The binder covers a mostly helical surface of an ankyrin repeat family protein, where exposed nonpolar side chains lie among charged residues and polar loops. It is a 67-residue minibinder with three helices.

Target sequence: MLYGGNRTNTNGYRYQRTLDAPTQKLFKAIDDENLEAFKQALEGDADVNAFDEGYTPLMTIIMNGDDSPICLKMMMLLLQHQSLNINAQETKERNTALHLAFRMENRNFVQMLLRACLQTQE

Starting binder: RLSRDEQLEAGEARARRRPAALRRLLQEKGLAFLRAKGVPVEGLFSSDSSQENYDNLAEVVLEVAAQ

Here is the predicted structure of the unmutated complex.
Amino acid sequence: MLYGGNRTNTNGYRYQRTLDAPTQKLFKAIDDENLEAFKQALEGDADVNAFDEGYTPLMTIIMNGDDSPICLKMMMLLLQHQSLNINAQETKERNTALHLAFRMENRNFVQMLLRACLQTQE
Amino acid sequence: RLSRDEQLEAGEARARRRPAALRRLLQEKGLAFLRAKGVPVEGLFSSDSSQENYDNLAEVVLEVAAQ
């Protein structure tokens, strides 16, 4: 329900947010499949390598699936981002985004990720 | 909203419903990647199980991609 418990040691507000505002917006935009909010978060210097519950933005896009045209565009924009660590590992099993794309059998995401890996080899 | 772990499980459940022909397309993408990296691909499809062949290929691709 909407009651956020007052079990913190402050005035009923949780002490700590896990991510700064533009980064929280980035993850929310992925969950909502909202491309404009996603772009705004990137322009606001969201941390594209942040972890939300142990997963990066790239991984959460993969969880939505590659049959969404919006998520295909989000993937493309993230893969073009200069700061992206494509090999970041989620915290539970140490899987990369490519691991997750194979597990979900996301043909388009696998292809996009493999192309990005070839480009870094020069 | 679902937790991230629940979202991952939902995505895997969707994958289990995909046709086997899609898995073969994914294998072809992995093979092309290995060939572009110069990695030998002989023997990667030695099992009668399409799932086992997919898993073996994915493992090799993931190891090479992490280099």
């Amino acid at each position: 329900m909407l009651y956020g418990g007052n079990r913190t040691n402050t005035n009923g507000y949780r002490y700590q947010r896990t991510l700064d505002a533009p980064t929280q917006k980035l993850f929310k935009a992925i969950d909502d499949e909202n491309l404009e909010a996603f772009k705004q978060a990137l322009e606001g210097d969201a941390d594209v390598n942040a972890f939300d519950e142990g997963y990066t933005p790239l991984m959460t896009i993969i969880m939505n699936g590659d049959d969404s045209p919006i998520c295909l565009k989000m993937m493309m924009l993230l893969l073009q981002h200069q700061s992206l660590n494509i090999n970041a590992q989620e915290t539970k099993e140490r899987n990369t985004a490519l691991h997750l794309a194979f597990r979900m059998e996301n043909r388009n995401f696998v292809q996009m990720l493999l192309r990005a890996c070839l480009q870094t080899q020069e | 909203r679902l937790s991230r772990d629940e979202q991952l499980e939902a995505g895997e459940a969707r994958a289990r419903r995909r046709p086997a022909a899609l898995r073969r397309l994914l294998q072809e993408k992995g093979l092309a990647f290995l060939r572009a990296k110069g990695v030998p691909v002989e023997g990667l499809f030695s099992s009668d199980s399409s799932q086992e062949n997919y898993d073996n290929l994915a493992e090799v691709v993931l190891e090479v991609a992490a280099q």

Target and binder are modeled together, so every structure and binding outcome here is a prediction, not a measurement. Each mutant is made from, and compared with, the best design so far, called the incumbent. Edited positions belong to the binder, and the residues they touch belong to the target.

The first mutant is A15→G + K29→D + G30→A. In helix 1, A15 rests against M104 and E105; in helix 2, K29 grazes Q111 and L114, and G30 grazes L114. Computed binding goes up sharply, and all three edits are carried forward. D29 forms a salt bridge with R107 and a hydrogen bond with Q111, while G15 and A30 make only light contact. Replacing a positive charge with a negative one beside a target arginine plausibly helps, though no edit is tested alone.

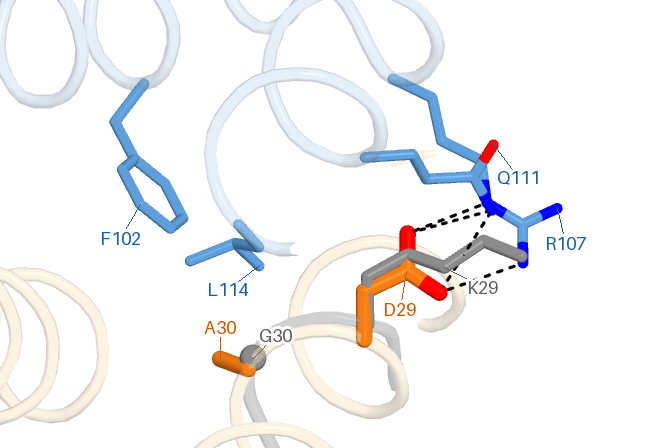
K29→D and G30→A near target F102, R107, Q111 and L114, with old side chains gray, new ones orange and target residues blue. Only one of the repeated predictions is pictured each time, with dashes for its possible hydrogen bonds; the text counts only contacts that most of the models share.

Next comes S3→H + Q7→I. S3, in the opening loop, brushes E53, and Q7, in helix 1, hydrogen-bonds to N64. This is a much poorer predicted binder. H3 adds nothing, and I7 lies against M63 and N64 but cannot make the hydrogen bond. That loss may matter, as may the loss of the salt bridge from binder R1 to target D31.

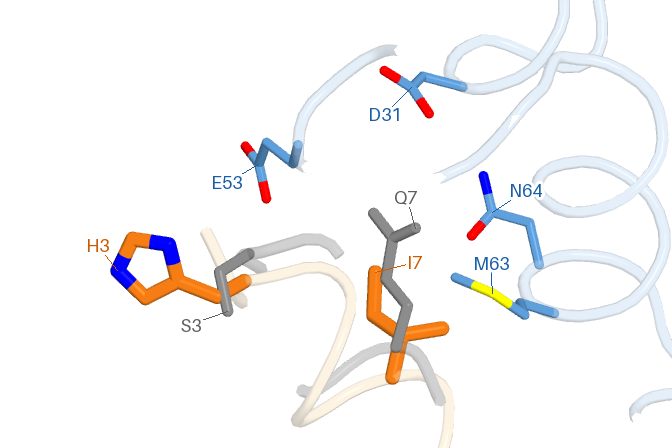
Q7→I and S3→H with target D31, E53, M63 and N64.

Q7→L + G15→A replaces the same N64 partner and restores alanine where glycine skims M104 and E105. Computed binding goes down. A15 regains its packing, but L7 hardly reaches M63 or N64, again suggesting that a nonpolar side chain suits this spot poorly.

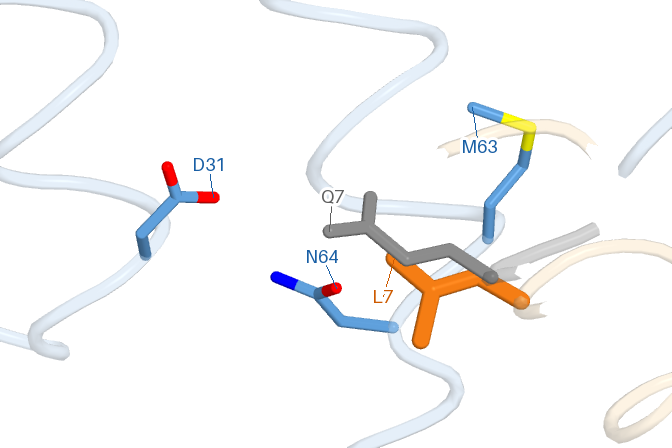
Q7→L with target D31, M63 and N64.

In D5→A + Q7→L + R23→K, the old D5 hydrogen-bonds to Y55 and pairs with K92, Q7 bonds to N64, and R23 pairs with E105. The combination is predicted to be deleterious. K23 keeps its salt bridge, whereas A5 has no lasting contact and L7 merely leans on N64. The missing polar links from helix 1 are the likelier cause.

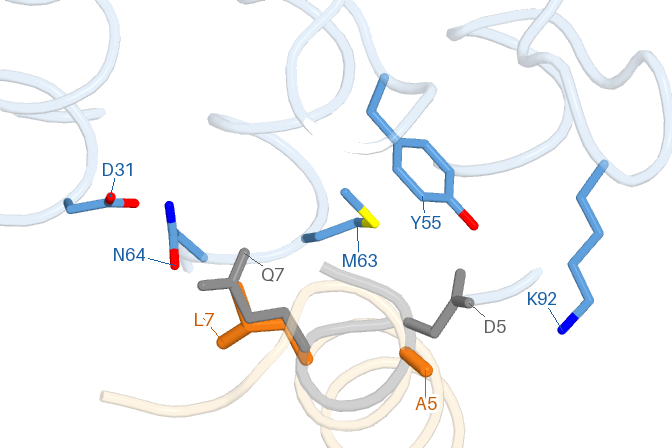
Q7→L and D5→A with target D31, Y55, M63, N64 and K92.

Q7→R + L62→E changes the N64 partner together with a helix 3 leucine that sits against L98 and H99. Computed binding falls steeply. The mutant cannot be placed reliably on the target, so its contacts are unknown. Burying a carboxylate beside L98 could be costly.

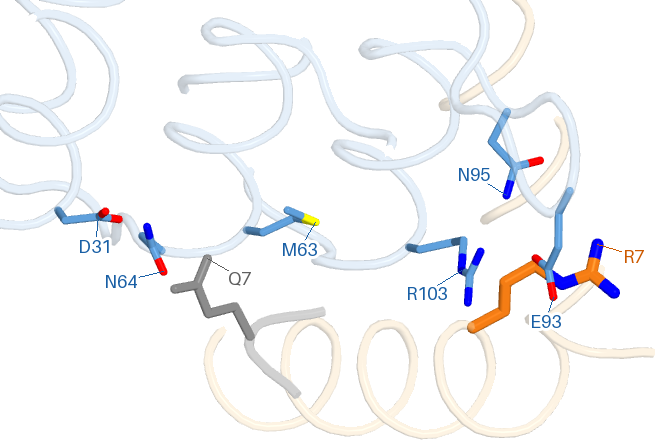
Q7→R, laid onto the earlier design's pose, with target D31, M63, N64, E93, N95 and R103.

Q7→R + V61→T pairs that arginine edit at the N64 contact with a change to a helix 3 valine touching F102. The result is a better predicted binder and becomes the incumbent. T61 touches both F102 and L114, and binder L26 gains contact with F102. R7 only skirts E53, T60, M63 and N64, so the source of the gain is unclear. Since arginine is tolerated here, L62→E probably caused the previous drop.

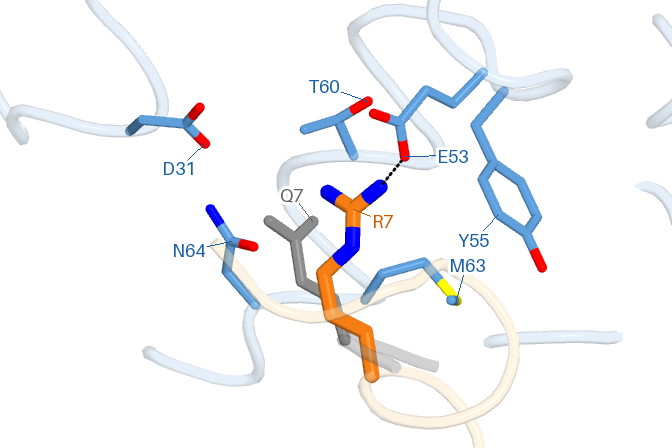
Q7→R with target D31, E53, Y55, T60, M63 and N64.

The mutant R4→Y + L25→A alters R4, which now lies against Y55 and hydrogen-bonds to T91, and L25, which rests on R107. These edits are predicted to be beneficial, and both are kept. Y4 hydrogen-bonds to D52 and nestles among D52, E53, Y55, T60 and M63, while A25 still reaches R107. A broad ring with a polar tip seems well matched to this mixed patch, although the two edits are not separated.

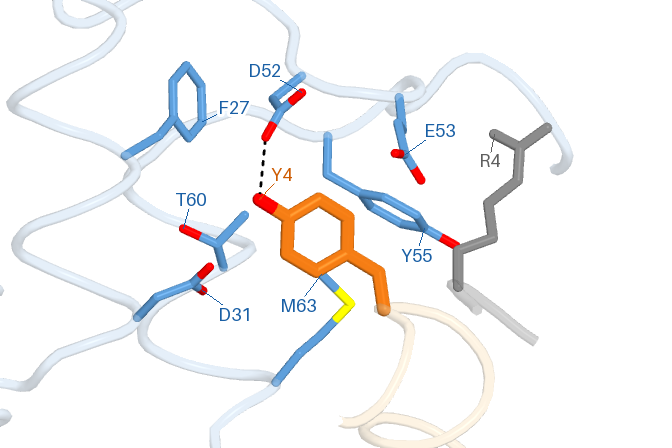
R4→Y with target F27, D31, D52, E53, Y55, T60 and M63.

A25→N + A66→K changes the alanine against R107 and another that grazes N87. Computed binding drops a long way. The new residues keep the same partners, and binder T61 loses L114, which hardly explains so large a fall. Asparagine's weaker preference for helices may contribute.

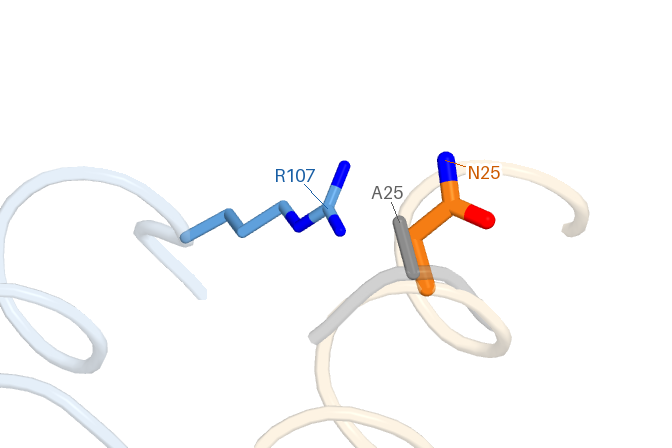
A25→N with target R107.

With Y4→E + A30→L, the edits fall on the tyrosine bonded to D52 and an alanine now resting on F102. The pair is predicted to be strongly deleterious. L30 keeps F102, but E4 only brushes M63 and R103, and binder D5 and R7 lose their salt bridges. Glutamate lacks the ring and is probably repelled by the target's D52 and E53.

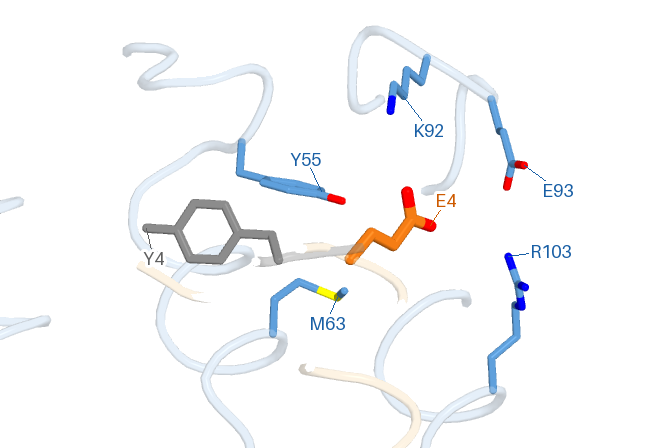
Y4→E, with the old binder laid onto the new pose, and target Y55, M63, K92, E93 and R103.

Y4→L + A25→W + D29→S replaces that tyrosine along with two neighbors of R107, the alanine touching it and the aspartate paired with it. This mutant is a far poorer predicted binder, with no dependable modeled position. Leucine cannot hydrogen-bond to D52, serine lacks the charge, and tryptophan may crowd R107; any of these could be responsible.

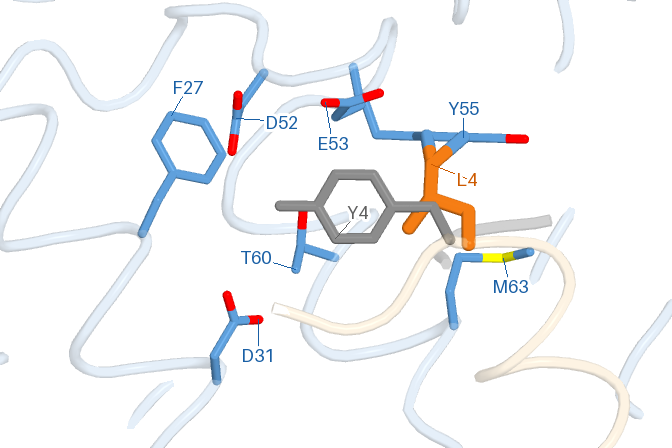
Y4→L with target F27, D31, D52, E53, Y55, T60 and M63.

In R14→S + Y54→F + L62→M, R14 lightly touches N64, G65 and M104. Y54 lies against F102 and E105 and hydrogen-bonds to the F102 backbone, while L62 meets L98, H99 and F102. Computed binding goes down markedly. M62 keeps those partners, but S14 is out of contact and F54 retains only E105. The tyrosine hydroxyl may be what holds the ring against F102.

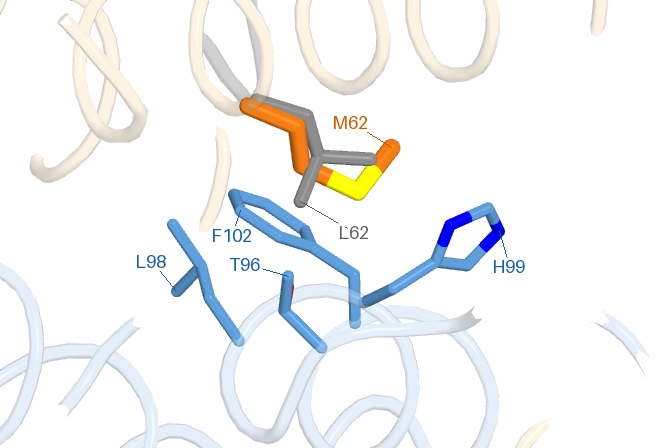
L62→M with target T96, L98, H99 and F102.

A20→P + L62→V combines a helix 2 position that has no regular target contact with the leucine against L98, H99 and F102. A much poorer predicted binder results. V62 touches T96 instead, and binder F33 and A36 lose C117 and L118, respectively. Valine may be too short for the site, or proline, which touches nothing on the target, may disturb the helix.

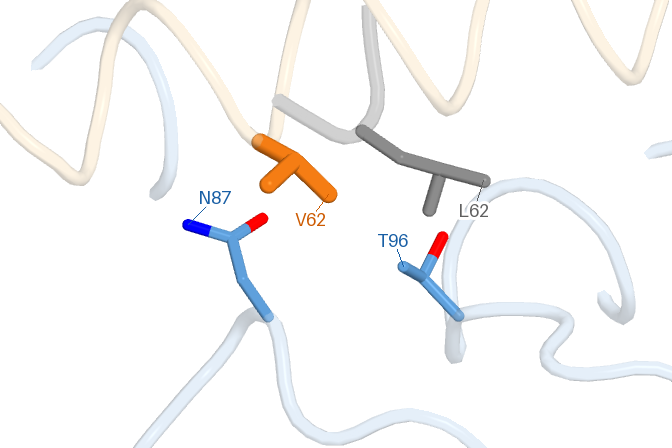
L62→V, with the old binder laid onto the new pose, and target N87 and T96.

G15→Y + Y54→N + A66→R alters the glycine near M104 and E105, the tyrosine bonded to F102, and the alanine near N87. The set is predicted to be highly deleterious. Neither Y15 nor N54 holds a contact, and R66 only grazes N87 and Q89. Losing the tyrosine at 54 is again a plausible cause, though the added bulk at 15 may also shift the binder.

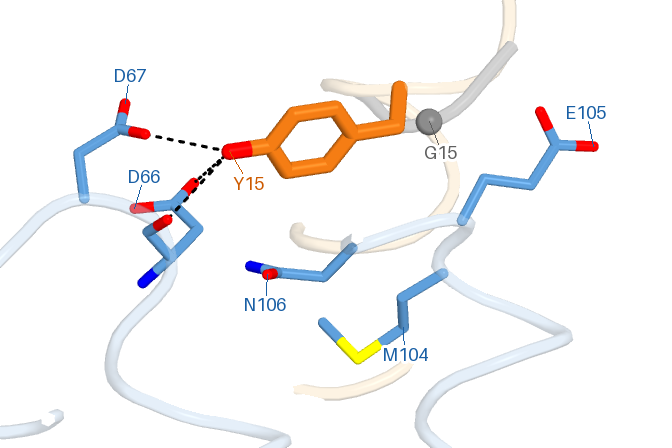
G15→Y with target D66, D67, M104, E105 and N106.

L8→F + E12→N targets the middle of helix 1, where L8 fits among M63, L100, R103 and M104, and E12 pairs with R103. Computed binding declines sharply. F8 keeps only R103 and M104, and N12 loses the salt bridge. The ring probably fits less well than leucine, and the short, neutral amide offers R103 little.

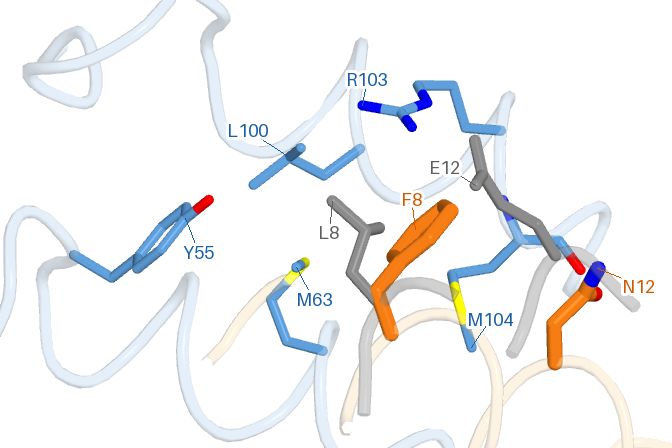
L8→F and E12→N with target Y55, M63, L100, R103 and M104.

G11→I + A65→K enlarges two small residues, G11 just touching M104, and A65 close to N87, L98 and C117. The mutant is a far poorer predicted binder and finds no convincing placement. There may be too little room at either position.

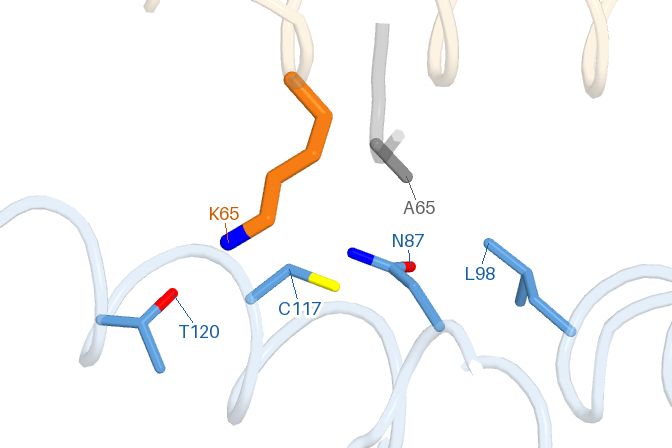
A65→K, laid onto the earlier design's pose, with target N87, L98, C117 and T120.

L8→V + F33→Y + A58→D changes the leucine beside M63 and M104, the phenylalanine against L114, C117 and L118, and an alanine on F102. Computed binding goes down steeply, and the modeled complex is too uncertain to read. Shortening one nonpolar contact and adding polar groups to two others could each do harm.

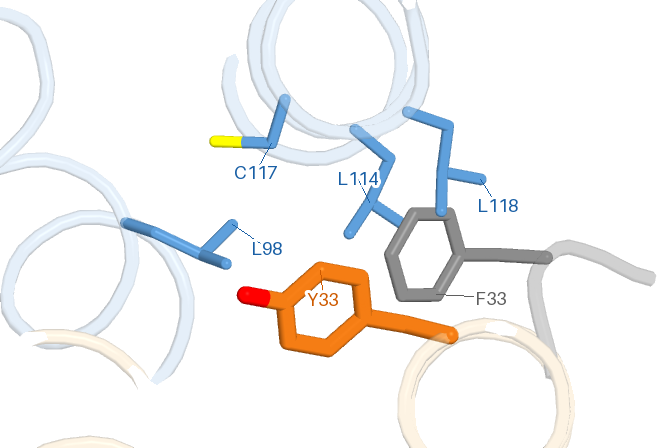
F33→Y with target L98, L114, C117 and L118.

The best design overall is the incumbent carrying R4→Y + Q7→R + A15→G + L25→A + K29→D + G30→A + V61→T. It is a far better predicted binder than the start, and its interface is modeled with confidence.

Final binder: RLSYDERLEAGEARGRRRPAALRRALQEDALAFLRAKGVPVEGLFSSDSSQENYDNLAEVTLEVAAQ

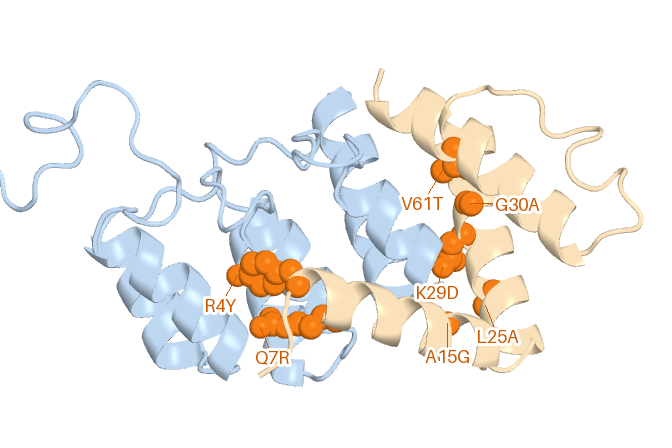
The whole final complex, with the target pale blue, the binder pale orange and side chains that differ from the start as orange spheres.

Because edits always come in groups, the preferences at single positions are inferences. Along helix 1, the predictions favor tyrosine at binder position 4, bonded to target D52, and leucine at 8, against target M63, L100 and M104. Position 7 appears to need a long polar side chain: in the final model, its arginine reaches target D31 and N64. Complementary charges line the interface, with binder D5, E12, R23 and D29 pairing with target K92, R103, E105 and R107, respectively.

Helices 2 and 3 gather around target F102, using binder L26, A30, Y54, A58, T61 and L62, while binder F33 covers target L114, C117 and L118. Here the predictions favor close, largely nonpolar packing, with the hydroxyl of binder Y54 bonded to the target backbone. They argue against acids at binder positions 4, 58 and 62, aliphatic residues at 7, and bulk at 11, 15, 25 and 65.